Scientist: The target is a DNA-binding protein, possibly one domain of it.
Target sequence: MTQTDDATTWTETDHAPETTSAAAPARQPLLLTPDEAGARVRRSGGWMRRKAAAGEIPCTVLGRTILFSDTDLDDLVVMHHRPATG
Starting nanobody, numbered straight along the chain: EVQLVESGGGVVQPGGSLRLSCVASRIDVEYQLMAWYRQTPGNQRDWLATIDPAGELYYADSVKGRFTVSRDNAKNTVYLQMNSLRPEDTALYYCRDQTRGYWGQGTLVTVSS
Every structure and every binding effect we discuss is computed, not measured; plausible is as far as it goes. The first design is T50K, in CDR2. Is it a tighter or looser binder than the reference?

Colleague: T50's side chain hydrogen-bonds to the backbone of the target's A53 and packs against that residue. The prediction is looser, by a wide margin, so the starting sequence stays the reference. The model can't place K50 with confidence, so there are no new contacts to read. Lysine is longer and charged, and probably fits poorly where a small hydroxyl sat.

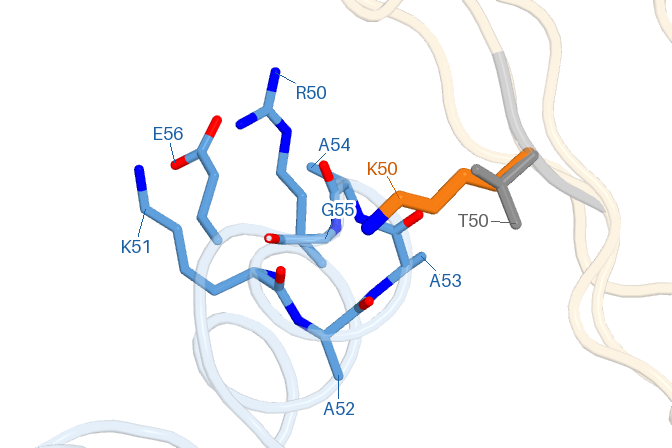
T50K, with the old side chain in gray, the new one in orange and target residues R50 to E56 in blue, laid onto the earlier design's pose. The close-ups each come from a single predicted structure, whose polar contacts are dashed; the text counts only contacts that most of the models share.

Scientist: Next is Y59F, also in CDR2. If the reference acquires it, which direction does binding move?

Colleague: Y59 has no steady contact with the target. Binding probably moves nowhere, so the reference stands. F59 is modelled with a hydrogen bond from its own backbone to the target's R50, but the side chain adds nothing there. Losing a hydroxyl that touches nothing would plausibly cost little.

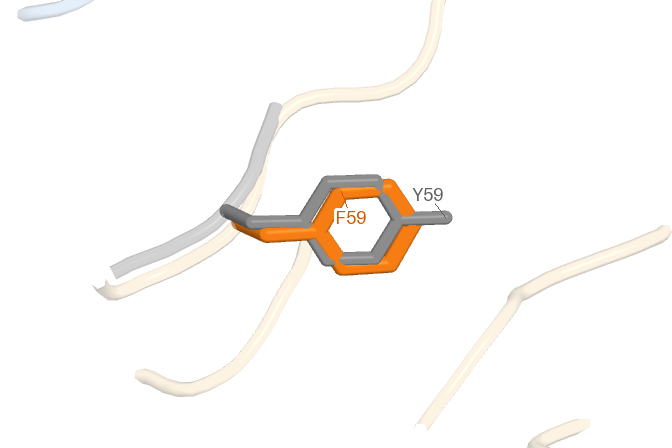
Y59F in close-up, with no target residue near enough to be drawn.

Scientist: Now a double mutation, A54S with Y59S. Would I regret ordering it?

Colleague: A54 only grazes the target's R64, and Y59 still has no steady contact. Probably yes: predicted binding gets much worse, and the reference is kept. Neither serine can be placed confidently. The old contacts don't explain so large a drop, and the pair can't be split to say which serine matters.

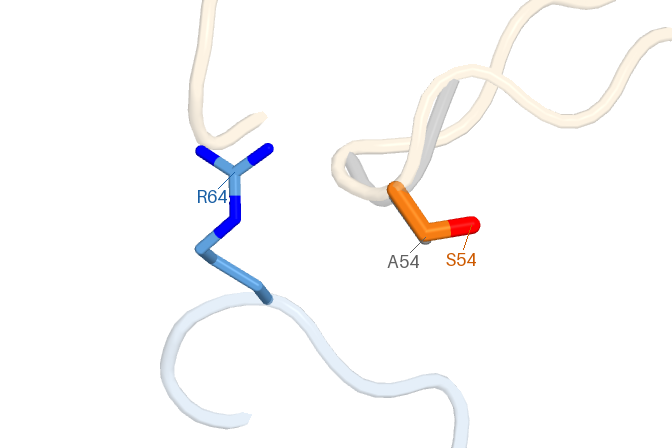
A54S laid onto the earlier design's pose, with the target's R64.

Scientist: P53I and A54E together. Tighter or looser?

Colleague: P53 packs on the target's R64 and hydrogen-bonds to it through its own backbone; A54 just brushes the same arginine. The computed answer is neither, so the reference doesn't change. I53 packs on the target's V61 and R64, E54 forms a salt bridge with R49, and the binder's Y58 gains a hydrogen bond to R49. Against that, the binder's L33 loses its packing on V61. Gains and losses may roughly cancel.

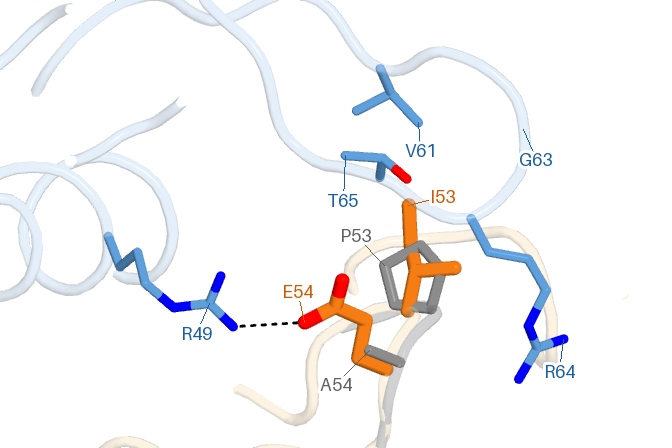
P53I and A54E beside the target's R49, V61, G63, R64 and T65.

Scientist: Another pair: A54D and Y58F. Which way does binding go?

Colleague: A54 is the residue grazing R64, while Y58 packs on the target's R49, R50 and A53. Upward, most likely, and by a lot, so this design becomes the reference. F58 keeps all three of Y58's contacts. D54 only skims R49 and R64, but the binder's E56 now forms a salt bridge with R49, while Q98 in CDR3 gives up its packing on G55. More negative charge near those arginines may help, though the two mutations can't be credited separately.

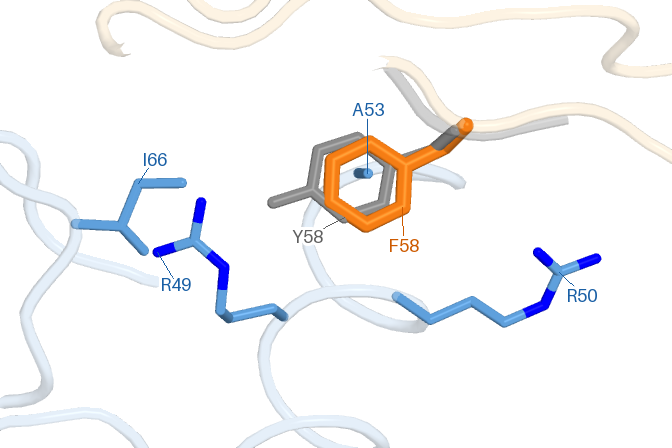
Y58F against the target's R49, R50, A53 and I66.

Scientist: On that new reference, D52E. Is it one to regret?

Colleague: D52 forms a salt bridge with the target's R49 and packs on I66. Probably, yes: binding is predicted to fall sharply, and the reference is unchanged. E52 has no reliable placement. The charge is the same, so charge loss can't be the reason; a longer acid may simply sit badly beside greasy I66.

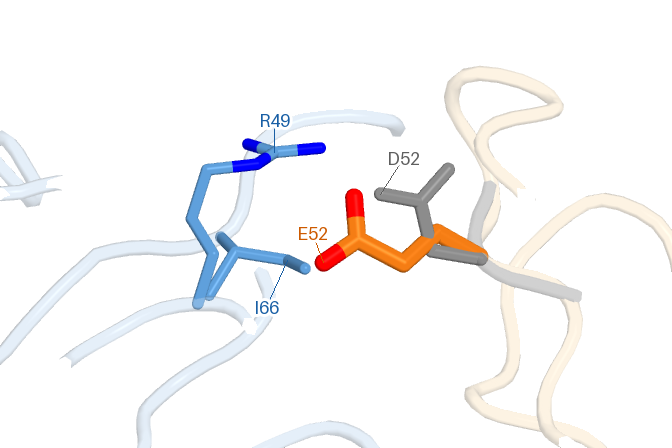
D52E laid onto the earlier design's pose, with the target's R49 and I66.

Scientist: Same position, D52M. Tighter or looser than the reference?

Colleague: The acid's salt bridge to R49 and its packing on I66 are both at stake. Tighter, by a large predicted margin, and D52M is carried forward. M52 packs on the target's A53 and I66. The binder's L33 now also reaches A52 and C59, and D54 takes up a salt bridge with R49. An uncharged, greasy side chain likely suits I66 better, while D54 keeps an acid on the arginine.

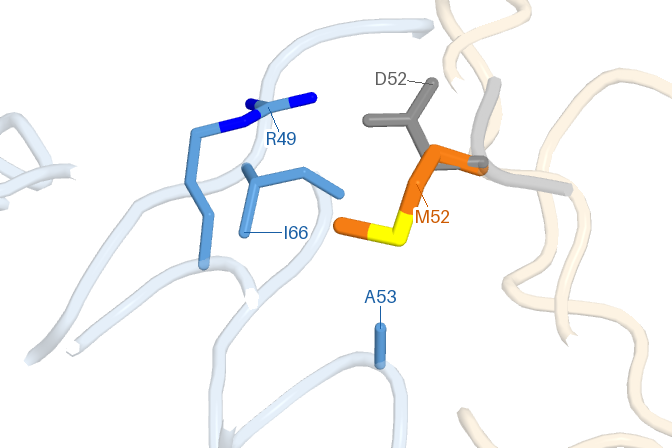
D52M beside the target's R49, A53 and I66.

Scientist: L33Y, in CDR1. Where does binding move?

Colleague: L33 packs on the target's A52, C59 and I66. Downward, most likely, and far, so the reference holds. Y33 still packs, on A53, C59 and V61, but it loses A52 and I66. A bulkier side chain with a polar hydroxyl may suit this greasy patch less, though the contacts alone don't account for the size of the fall.

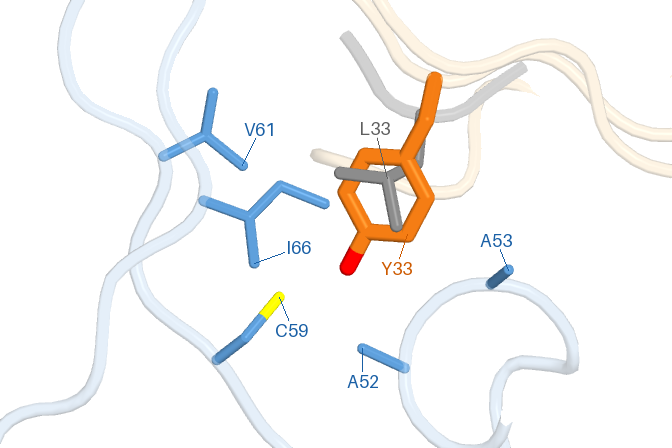
L33Y among the target's A52, A53, C59, V61 and I66.

Scientist: T50L plus Y59Q. Would I regret this one?

Colleague: T50 makes its side-chain hydrogen bond to the backbone of A53, and Y59 now hydrogen-bonds to R50 through its own backbone. Probably: the design is predicted to bind far worse, and it's set aside. Neither new residue is placed confidently. Leucine can't make threonine's hydrogen bond, which may be the trouble, but this pair alone doesn't prove it.

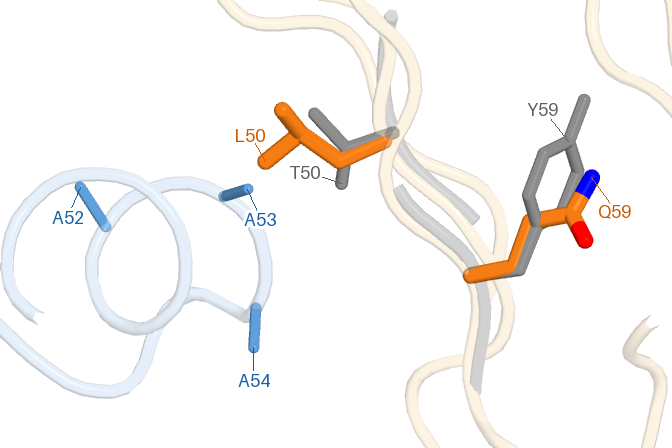
T50L and Y59Q laid onto the earlier design's pose, with the target's A52, A53 and A54.

Scientist: P53Q by itself. Tighter or looser?

Colleague: In the current reference, P53 packs on the target's R64 and I66. Looser, according to the prediction, plainly though not drastically, so P53 stays. Q53 keeps R64 but loses I66, and the binder's L33 lets go of A52 and C59. A polar amide is probably a poorer neighbor for I66 than proline.

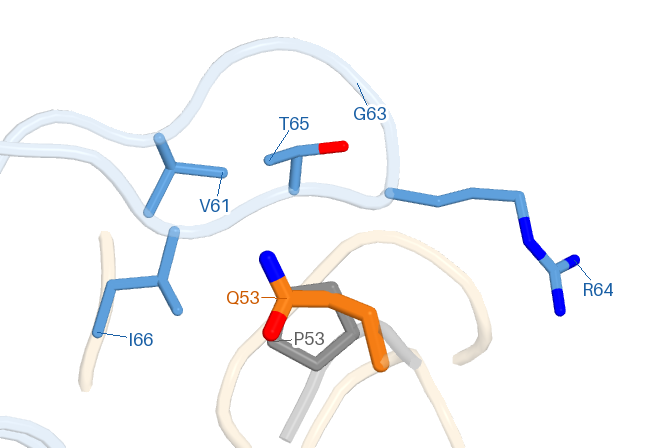
P53Q near the target's V61, G63, R64, T65 and I66.

Scientist: Y59Q without the T50 change. Which direction?

Colleague: What Y59 has is that backbone hydrogen bond to R50. Probably no direction at all; predicted affinity stays flat, and the reference remains. Q59 has no steady contact, so the lost bond seems to matter little. It also makes T50L the likelier culprit in the earlier pair.

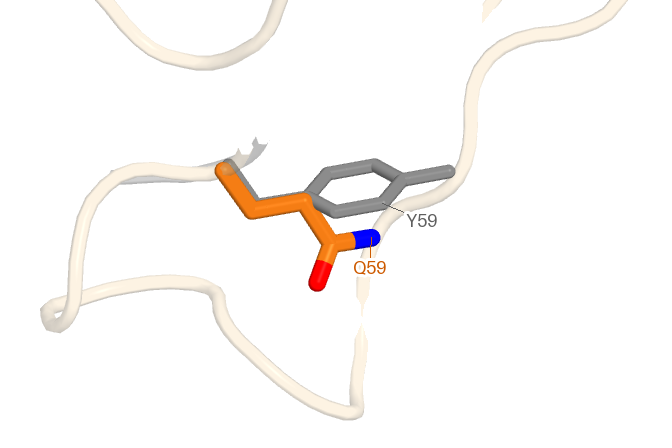
Y59Q in close-up, with no target residue near enough to be drawn.

Scientist: Y31H, in CDR1. Any regrets there?

Colleague: Y31 packs on the target's G63 and R64. Not really: binding is expected to be unchanged, and the reference stays put. H31 only skims V61, G63 and R64. The smaller ring touches less, so close packing here may not be worth much.

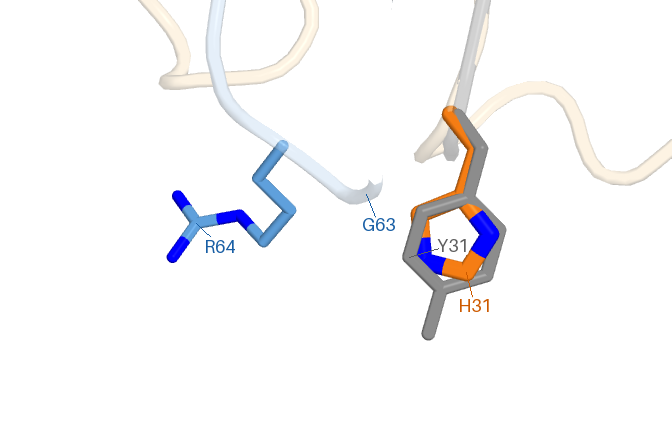
Y31H beside the target's G63 and R64.

Scientist: Y31D together with L33Y. Tighter or looser?

Colleague: Y31 covers G63 and R64; L33 covers A52, C59 and I66. Looser, by a large computed margin, so neither mutation is kept. D31 does gain a salt bridge with R64. Y33 packs on V61 and I66 and its side chain hydrogen-bonds to I66's backbone, while P53's backbone bonds to R64. However, W47 loses its hydrogen bond to A53's backbone, and the binder's R71 sits near R64, like charge facing like. L33Y alone also falls far, so the new salt bridge evidently doesn't rescue it.

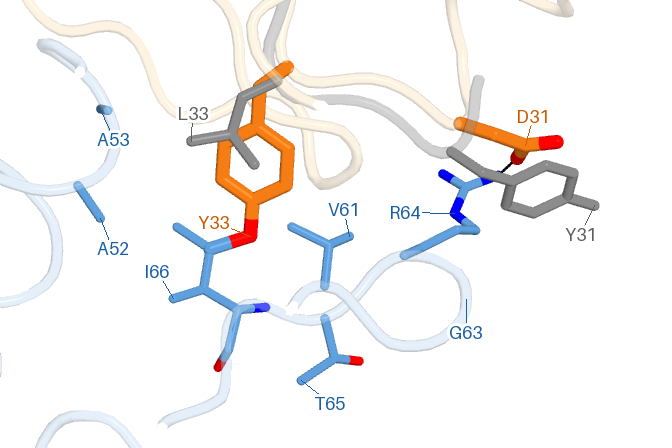
Y31D and L33Y with the target's A52, A53, V61, G63, R64, T65 and I66.

Scientist: Y59F again, this time on the current reference. Where does binding go?

Colleague: Y59 still offers only its backbone hydrogen bond to R50. Nowhere, most likely, so the reference is retained. F59 keeps the same bond, which makes sense because a side-chain swap needn't disturb a backbone contact.

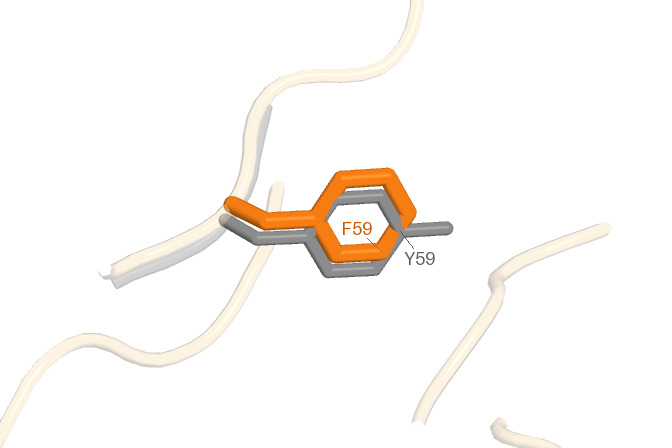
Y59F on the newer reference, with no target residue near enough to be drawn.

Scientist: P53N and D54P. One to regret ordering?

Colleague: P53 packs on R64 and I66, and D54 holds a salt bridge with R49. Probably: the prediction is much worse binding, and the reference survives. Neither replacement has a trustworthy position. Proline has no charge to offer R49, which may contribute, but the two changes can't be separated.

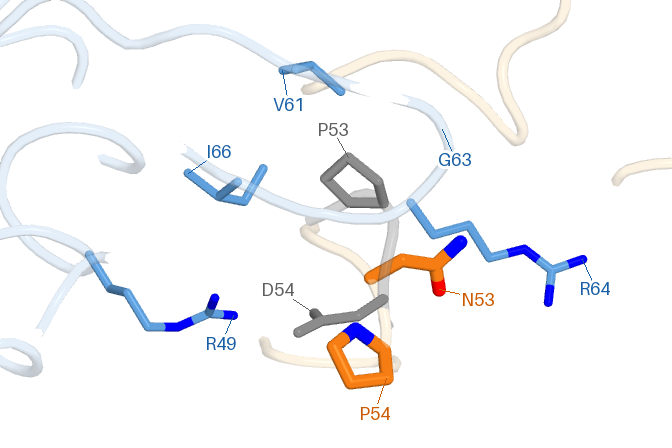
P53N and D54P laid onto the earlier design's pose, with the target's R49, V61, G63, R64 and I66.

Scientist: T50M with F58A. Tighter or looser than the reference?

Colleague: T50 bonds to A53's backbone and packs on A53; F58 packs on R49, R50 and A53. Looser, and by a wide predicted margin, so the reference is not replaced. The model can't settle either residue. Methionine lacks threonine's hydroxyl and alanine lacks the aromatic ring, so either loss could matter.

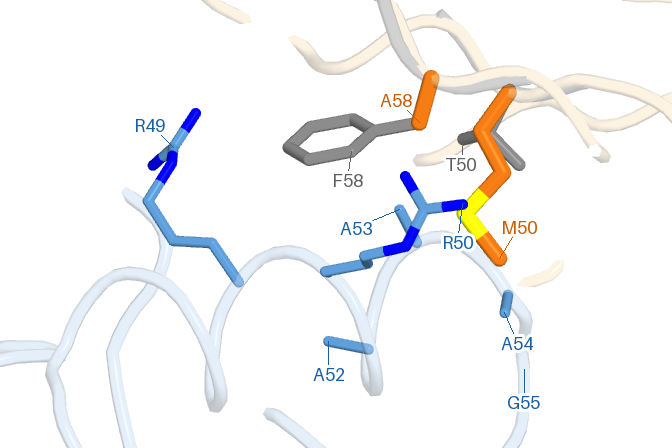
T50M and F58A laid onto the earlier design's pose, with the target's R49, R50 and A52 to G55.

Scientist: So which design ends up on top?

Colleague: The one carrying A54D, Y58F and D52M, predicted to bind far better than the start.
Final sequence: EVQLVESGGGVVQPGGSLRLSCVASRIDVEYQLMAWYRQTPGNQRDWLATIMPDGELFYADSVKGRFTVSRDNAKNTVYLQMNSLRPEDTALYYCRDQTRGYWGQGTLVTVSS

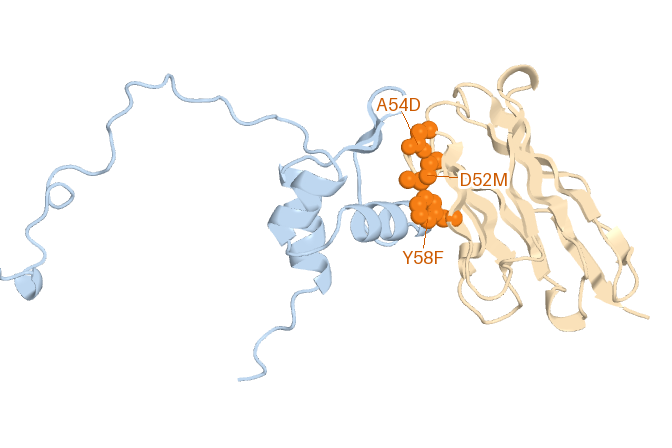
The whole final complex, target in pale blue and binder in pale orange, with the side chains that differ from the start as orange spheres.

Scientist: What does this target want from a binder, then?

Colleague: The predictions favor a greasy center with acids around it. At 33, keep leucine against A52, C59 and I66; tyrosine falls far, alone or paired. At 52, use methionine over A53 and I66, not glutamate. At 50, keep threonine for its bond to A53's backbone: lysine fails alone, and leucine and methionine fail in pairs.

Scientist: And around that center?

Colleague: The target's R49, R50 and R64 favor acids nearby. E30 pairs with R64, and D54 and E56 with R49. Still, D54 arrived together with F58, so its own share is unknown, as is that of the aromatic ring at 58. Proline at 53 looks better than glutamine. Positions 31 and 59 tolerate some change: histidine at 31, and phenylalanine or glutamine at 59, leave predicted binding flat. What to avoid is a bulky or charged replacement at 50, a longer acid at 52, or tyrosine at 33. An extra salt bridge at the edge doesn't appear to make up for a disturbed center.